Researcher: The target is a VapC-type toxin from the TACK group, with this sequence: MKYVLDSSAIINLISILGNKSIDLFKESLTSNLAYYKIGNFLWKMGREDLIKDFLNVLKFIHVESVNLNEEVLAIAIKEKLTYYDATYLFLSRKYNVTLVSDDKDLINKGAKKSSEVTL

The starting minibinder is: NKKDDDDDDDDEEAEEKRIKRAQKAQVMIIVKLFPPMYKKFEPEMKEVYDLAENGEYDKAFALYDKLRDKLQ

Backbone model:
Amino acid sequence: MKYVLDSSAIINLISILGNKSIDLFKESLTSNLAYYKIGNFLWKMGREDLIKDFLNVLKFIHVESVNLNEEVLAIAIKEKLTYYDATYLFLSRKYNVTLVSDDKDLINKGAKKSSEVTL
Amino acid sequence: NKKDDDDDDDDEEAEEKRIKRAQKAQVMIIVKLFPPMYKKFEPEMKEVYDLAENGEYDKAFALYDKLRDKLQ
Repeated sequence: MKYVLDSSAIINLISILGNKSIDLFKESLTSNLAYYKIGNFLWKMGREDLIKDFLNVLKFIHVESVNLNEEVLAIAIKEKLTYYDATYLFLSRKYNVTLVSDDKDLINKGAKKSSEVTL
Repeated sequence: NKKDDDDDDDDEEAEEKRIKRAQKAQVMIIVKLFPPMYKKFEPEMKEVYDLAENGEYDKAFALYDKLRDKLQ
């Protein structure tokens, strides 16, 4: 286990890494929240035709159901993050692994940009 | 003498199918979601798209990786 990925990192790493992204995803963890955020992203973009393609890629990423969690809420309050962003920071701290995100709020809390990931 | 165990064949074949579906999915996501990347390599990115539509995903993926390296 080397990385926690939020939805922005998952989407952008597909483009940045190409065929290498599957190998990185196999060593990565995300929250079940990422499914909802990717679903909402596809809905907003009018790209419902890509949902099965995302499902086939997401199978390689380890997923943890975080849901409503006292520790996540405590992180969100302390760090002044949304509950959604705090979910990924929680996982990064729980497993002591690098968080990858292109969200500026998470980058300000130490997340690595997707463009900075090396294999 | 290779193993003739049906369990071994099923496990490897299932994993190969998962990987092939993921490779196809990555190409389709790239060509459909990131079309602004076309502008610098428009003819070559159209070739990636055409290869993917024809089911030649290994070739499409290899060509995309080559083009991506030139962007850097």

Modeller: Every structure and binding outcome here is a computer prediction, not a measurement.

Researcher: The first candidate makes the edits I29L and D65H. In the binder's first helix, Ile29 rests against the target's Ile14, Asp53 and Phe54, while Asp65, in its third helix, has no lasting contact. What happens?

Modeller: It scores level with the starting design, which stays as our template, the best design so far. Leu29 keeps those partners and adds the target's Leu50. His65 hydrogen-bonds to the target's Leu17 backbone, but binder Arg68 loses its backbone bond to target Ile16, so the changes may cancel.

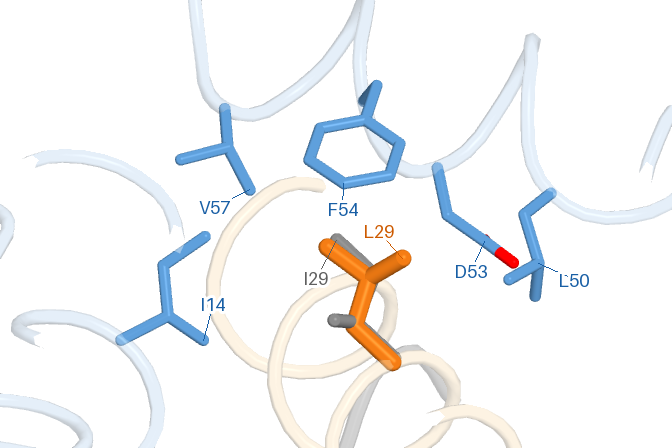
I29L beside target Ile14, Leu50, Asp53 and Phe54, with the old side chain gray, the new one orange and target residues blue. Here and below, any dashes link polar atoms that lie close in one sampled model; only those that persist from model to model count as bonds in the text.

Researcher: What about R21M? Arg21, in the first helix, touches the target's Asn56 and lies near its Lys59, another positive charge.

Modeller: Predicted binding is essentially unchanged. Met21 still touches Asn56 and removes the charge pairing, which suggests that any repulsion there is mild.

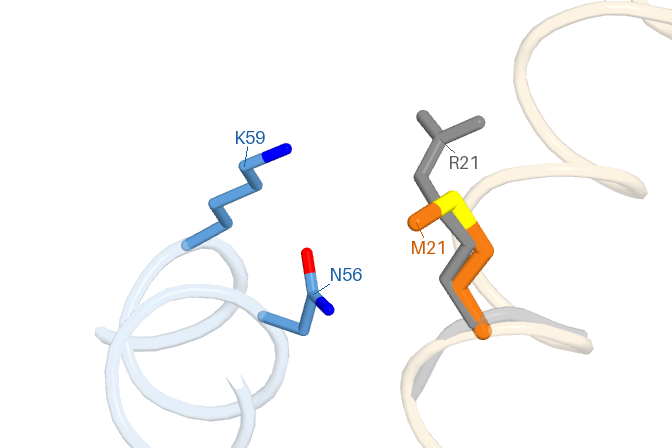
R21M with target Asn56 and Lys59.

Researcher: And R18Y with I19N? Both original residues lean on the target's Phe60.

Modeller: That candidate ranks lower, and its position on the target is uncertain. A rigid ring and a short polar group may cover Phe60 poorly, but the two effects cannot be separated.

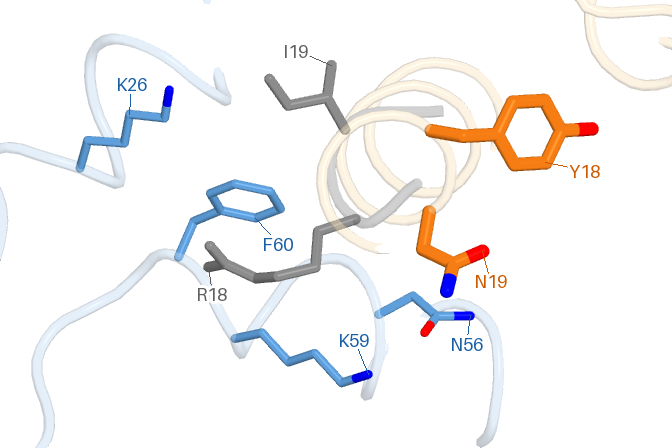
R18Y and I19N overlaid on the template's pose, near target Lys26 and Phe60.

Researcher: How do I29Y and D65Q fare? Ile29 meets the target's Ile14, Asp53 and Phe54, and Asp65 has no regular partner.

Modeller: The calculation disfavors them and finds no reliable binding arrangement. Tyrosine may be too bulky for a spot that accepts isoleucine or leucine, though Gln65 could contribute.

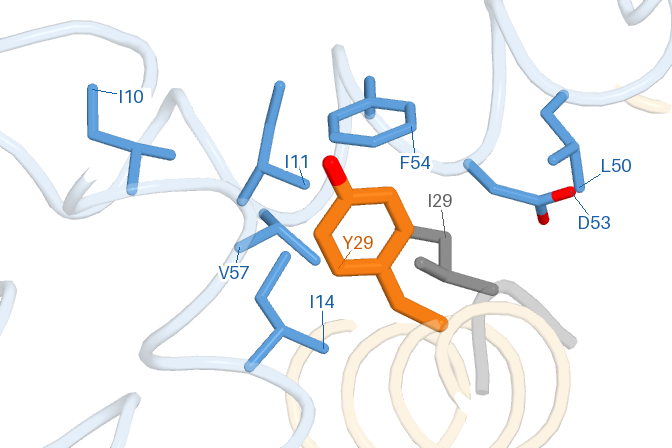
I29Y overlaid on the template's pose, among target Ile14, Leu50, Asp53 and Phe54.

Researcher: Take Q26H. Gln26, in the first helix, lies against the target's Ile14 and Ile22 and hydrogen-bonds to its Ser21 and Gly18 backbone.

Modeller: This edit is predicted to diminish binding, and the placement becomes doubtful. A stiff, polar ring probably fits between those isoleucines less well than flexible glutamine.

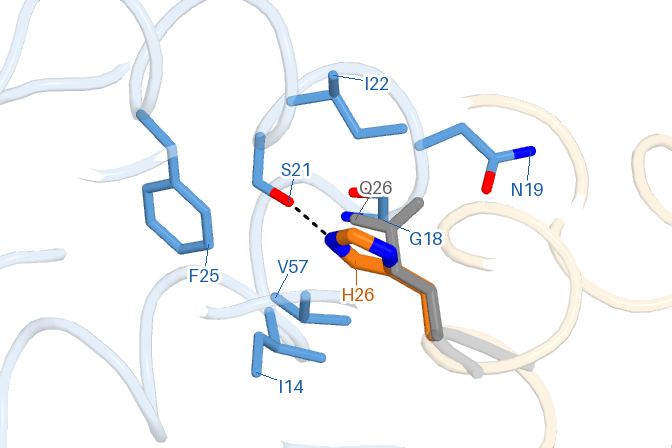
Q26H with target Ile14, Gly18, Ser21 and Ile22.

Researcher: What does I30L do, where Ile30 touches the target's Ile14 and Ser15?

Modeller: It ranks alongside the template. Leu30 holds the same partners, as suits a similar hydrophobic side chain. Binder Arg18 slips off target Phe60, and binder Phe34 and Tyr64 lose a contact and a hydrogen bond, respectively, to target Ser15, at no evident cost.

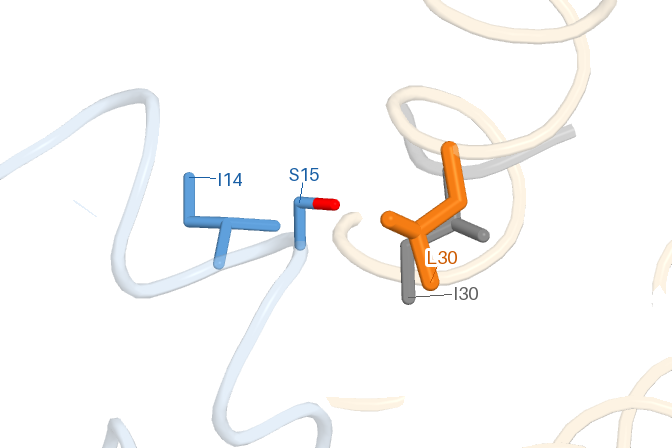
I30L with target Ile14 and Ser15.

Researcher: Consider I19K with F34L. Ile19 touches the target's Phe60, and Phe34, farther along the same helix, touches its Ser15.

Modeller: The calculation has no real preference, so the template stands. Lys19 trades Phe60 for a salt bridge to the target's Asp23, and Leu34 makes no lasting contact. Either the bridge compensates or the lost contacts matter little in this design.

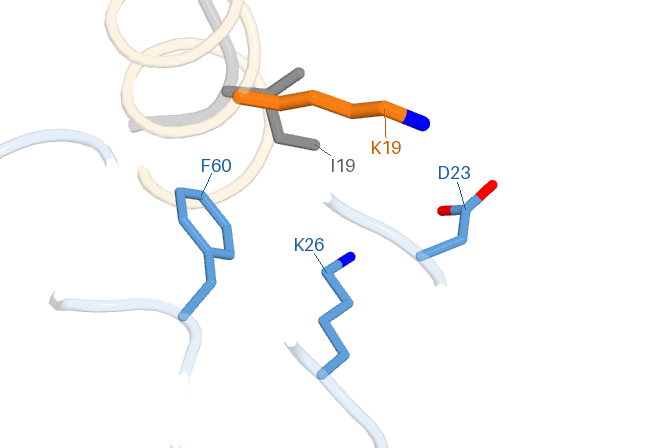
I19K with target Asp23, Lys26 and Phe60.

Researcher: And Q26K with I30P? Gln26 meets the target's Ile14, Gly18, Ser21 and Ile22, and Ile30 meets its Ile14 and Ser15.

Modeller: The pair scores below the template, without a trustworthy pose. Lysine brings charge to a hydrophobic patch, and proline lacks the backbone hydrogen a helix needs. Either could be responsible.

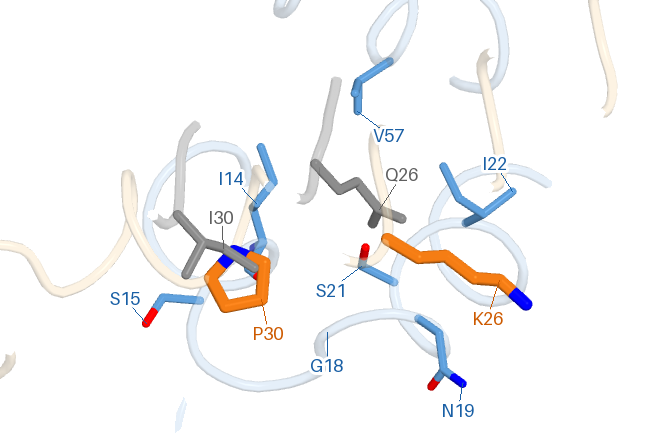
Q26K and I30P overlaid on the template's pose, near target Ile14, Ser15 and Ile22.

Researcher: What of A22V with M37L, both in the first helix? Ala22 sits against the target's Ile22 and Phe60, while Met37 only grazes its Ser15.

Modeller: This candidate is predicted to bind more tightly and becomes the template. Val22 keeps both partners and also reaches the target's Val57. Leu37 has no stable contact, and binder Gln26 loses its bond to target Gly18. Fuller hydrophobic packing by valine is the likely reason, although neither edit appears alone.

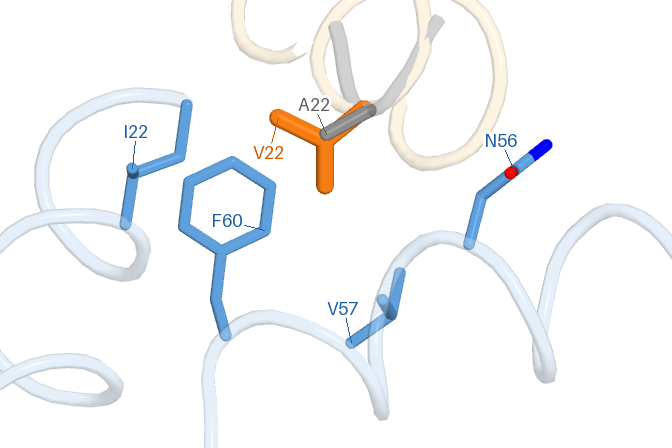
A22V with target Ile22, Val57 and Phe60.

Researcher: How about I29W, replacing the isoleucine against the target's Ile14, Asp53 and Phe54?

Modeller: It ranks far lower, with no dependable placement. Together with the leucine and tyrosine candidates, this suggests room for a medium aliphatic side chain but not a large ring.

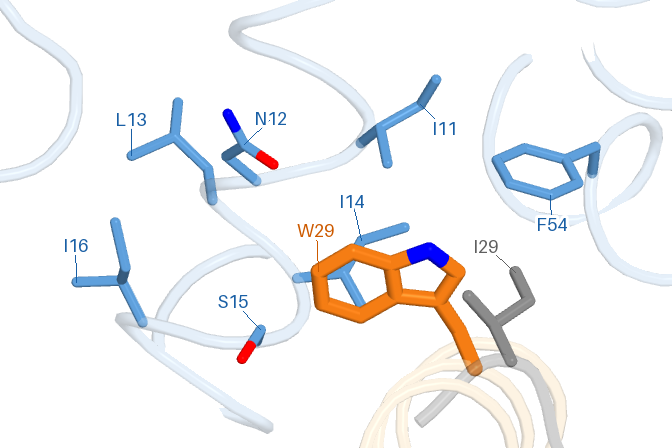
I29W overlaid on the template's pose, near target Ile11, Ile14 and Phe54.

Researcher: Now E15K with K32F, both in the first helix. Glu15 forms a salt bridge with the target's Lys26. Lys32 forms one with its Asp49 and touches its Arg47 and Leu50.

Modeller: The calculation strongly disfavors this candidate and cannot place it confidently. Neither replacement can make the original bridge, and Lys15 would face a like charge. Charge matching probably matters, though each edit's share is unknown.

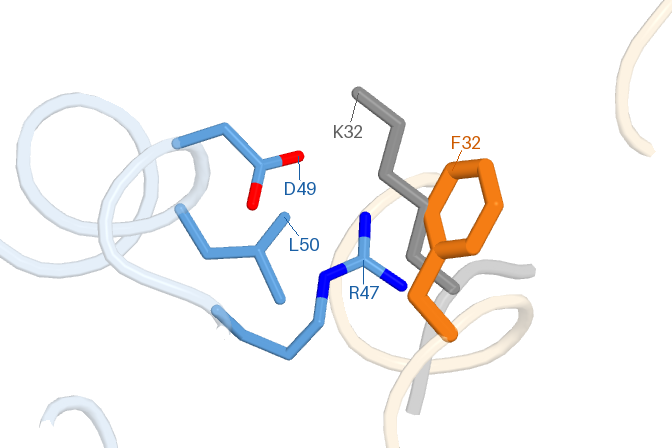
K32F with target Arg47, Asp49 and Leu50.

Researcher: What about Q26L with M28R? Gln26 touches the target's Ile14 and Ile22 and bonds to its Ser21. Nearby, Met28 just brushes the target's Leu50 and Asp53.

Modeller: Together they are predicted to boost binding, and both enter the template. Leu26 gives up the hydrogen bond but keeps both isoleucines, while Arg28 forms a salt bridge with Asp53. Binder Lys32 gains a bond to the target's Arg47 backbone, and binder Phe34 reaches target Ile11, though binder Tyr64 packs less against target Ser15. Both the hydrophobic match and the charge pair plausibly help.

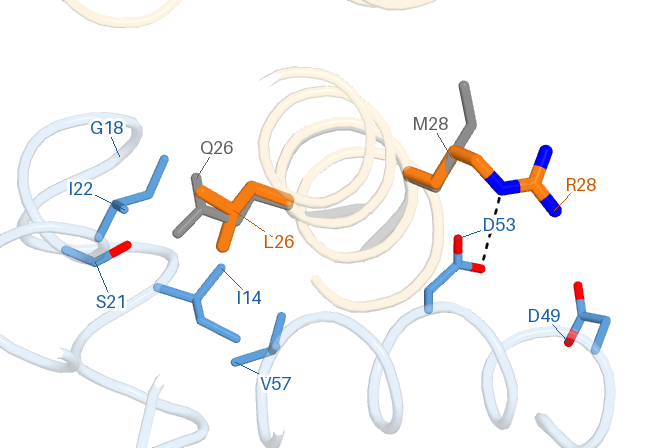
Q26L and M28R with target Ile14, Ile22 and Asp53.

Researcher: Take F34E with F61I. Phe34 covers the target's Ile11 and Ser15, and Phe61, in the third helix, lies over its Gly18 and Asn19.

Modeller: That scores far below the template, and the pose is unreliable. Glutamate would put charge beside hydrophobic Ile11, and isoleucine lacks a flat face to lay over glycine. Either change might explain it.

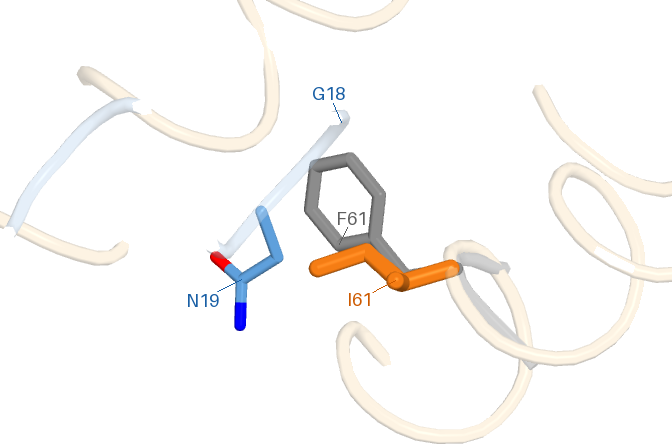
F61I overlaid on the template's pose, beside target Gly18 and Asn19.

Researcher: And R18V with R21K? Arg18 rests on the target's Phe60, and Arg21 now only skims its Asn56.

Modeller: The candidate is predicted to bind more weakly. Lys21 settles against Asn56, but Val18 hardly reaches Phe60. Binder Ile19 also leaves Phe60, binder Glu15 loses its bridge to target Lys26, and binder Leu26 replaces Val22 against target Val57. This end of the helix seems to loosen.

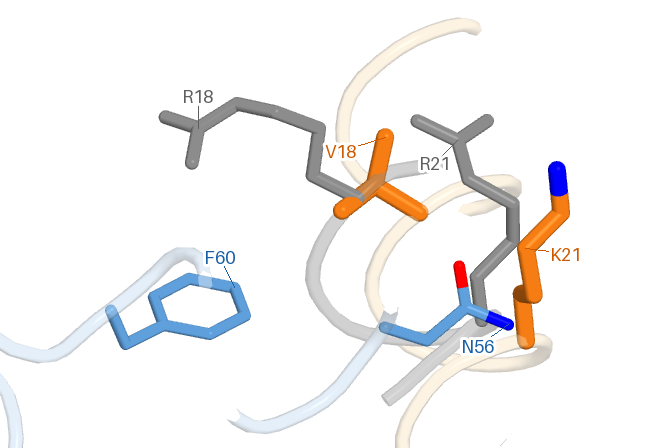
R18V and R21K with target Asn56 and Phe60.

Researcher: What happens with R28A and F34Q? Arg28 pairs with the target's Asp53, and Phe34 touches its Ile11 and Ser15.

Modeller: They rank much lower, and no convincing pose emerges. Alanine cannot form the salt bridge and glutamine makes a hydrophobic position polar, so there are two possible causes.

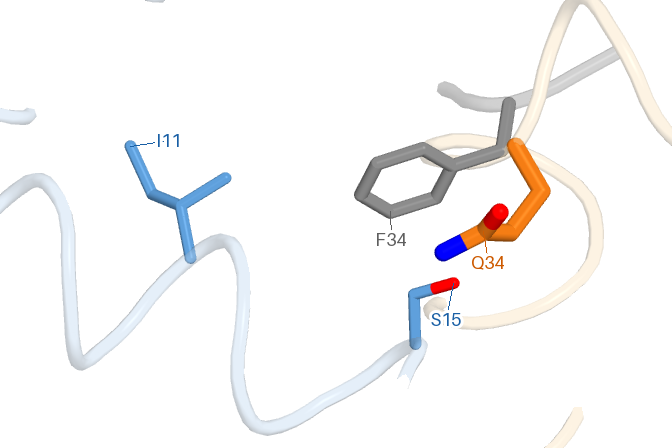
F34Q overlaid on the template's pose, beside target Ile11 and Ser15.

Researcher: How about P35G? Pro35, in the first helix, has no sustained contact with the target.

Modeller: It scores far above the template and takes its place. Gly35 makes no lasting contact either, and binder Leu33 even loses the target's Leu50 and Phe54, so contacts do not explain the gain. Removing proline may let the helix adopt a more suitable shape.

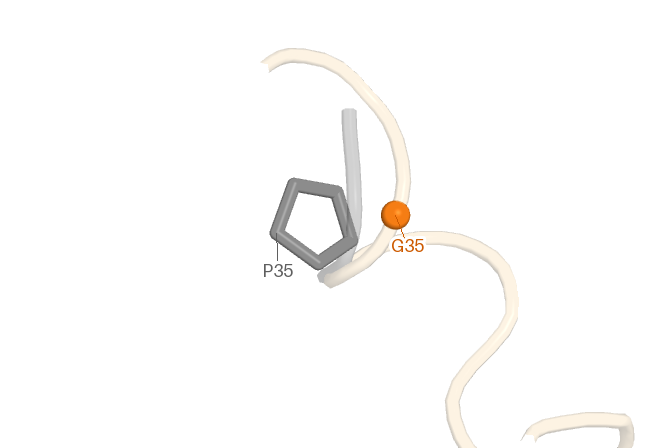
P35G, with no target residue near enough to be drawn.

Researcher: And F34Q alone, where Phe34 lies on the target's Ile11 and Ser15?

Modeller: It is predicted to diminish binding sharply, leaving the placement uncertain. This edit can therefore account for a large drop by itself. Since leucine is tolerated in an earlier template, the position probably needs hydrophobic character more than a ring specifically.

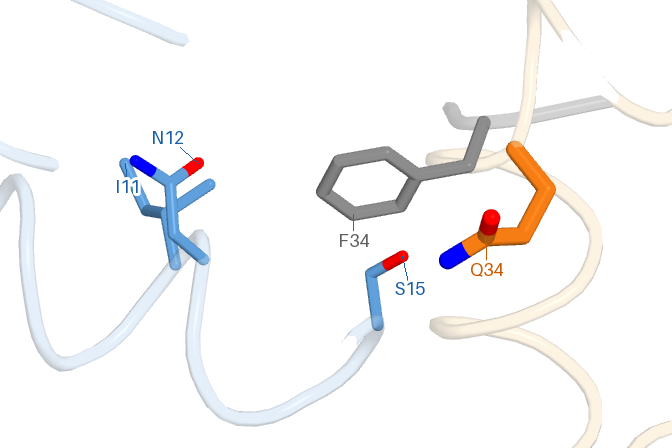
F34Q overlaid on the template's pose, beside target Ile11, Asn12 and Ser15.

Researcher: Consider L26F with F34L. Leu26 sits among the target's Ile14, Ile22 and Val57, and Phe34 touches its Ile11 and Ser15.

Modeller: The pair is heavily disfavored by the calculation. Phe26 keeps those partners and adds the target's Ser21 and Phe25, while Leu34 loses Ile11 and only grazes Ser15. Crowding at binder position 26 or thinner packing at 34 could be the cause.

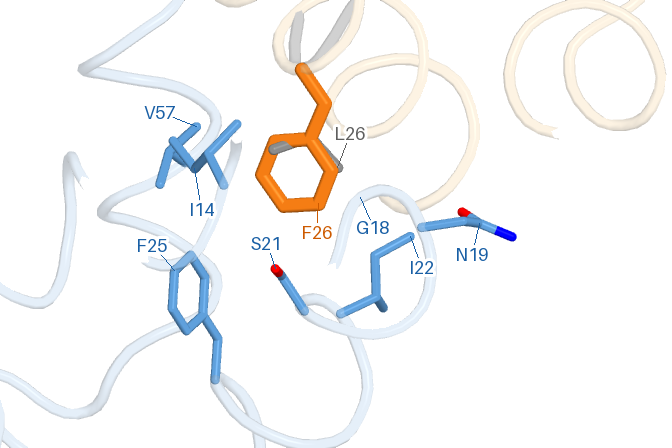
L26F with target Ile14, Ser21, Ile22, Phe25 and Val57.

Researcher: What about L26W, replacing that same leucine among the target's Ile14, Ile22 and Val57?

Modeller: It scores well below the template, by a large margin. Trp26 adds the target's Phe25 and hydrogen-bonds to its Ser21 and Gly18 backbone, while binder Val22 shifts from target Val57 to Asn56. The added contacts do not explain the drop, but the big ring may disturb neighboring packing.

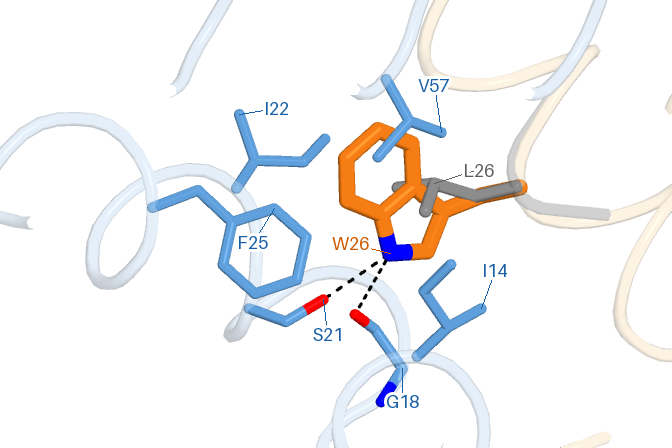
L26W with target Ile14, Gly18, Ser21, Ile22, Phe25 and Val57.

Researcher: Which design is best overall?

Modeller: The one carrying A22V, Q26L, M28R, P35G and M37L ranks far above the start, with a confidently predicted interface. Its sequence is: NKKDDDDDDDDEEAEEKRIKRVQKALVRIIVKLFGPLYKKFEPEMKEVYDLAENGEYDKAFALYDKLRDKLQ

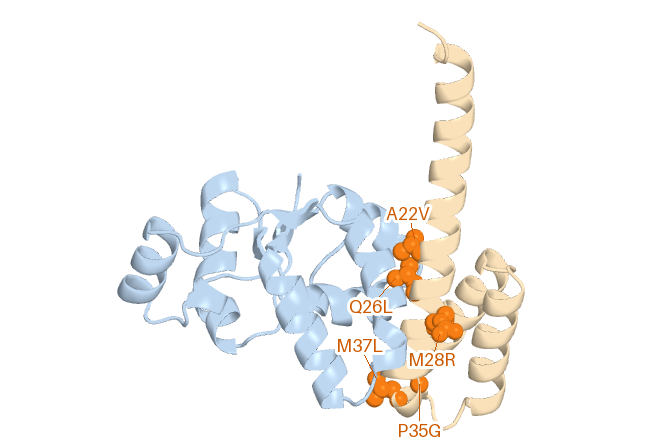
The final complex, with the target pale blue, the binder pale orange and side chains that differ from the start as orange spheres.

Researcher: So what does this target want from a binder?

Modeller: The predictions favor a helix laying modest aliphatic side chains across the target's Ile14, Ile22, Phe54, Val57 and Phe60: valine at binder position 22, leucine at 26, and isoleucine or leucine at 29 and 30. Binder position 34 should stay hydrophobic, with phenylalanine covering target Ile11 and Ser15.

Around this core, the favored design pairs binder Glu15, Arg28 and Lys32 with target Lys26, Asp53 and Asp49, respectively, and keeps binder Arg18 against target Phe60. Its third helix sets Phe61, Tyr64 and Arg68 along the target's stretch from Ser15 to Asn19. These supporting roles are less certain, since none is tested by a lone edit.

The calculations argue against rings at binder positions 26 and 29, polar side chains at 34, and proline at 35, where glycine does far better. Extra contacts alone do not earn a higher rank.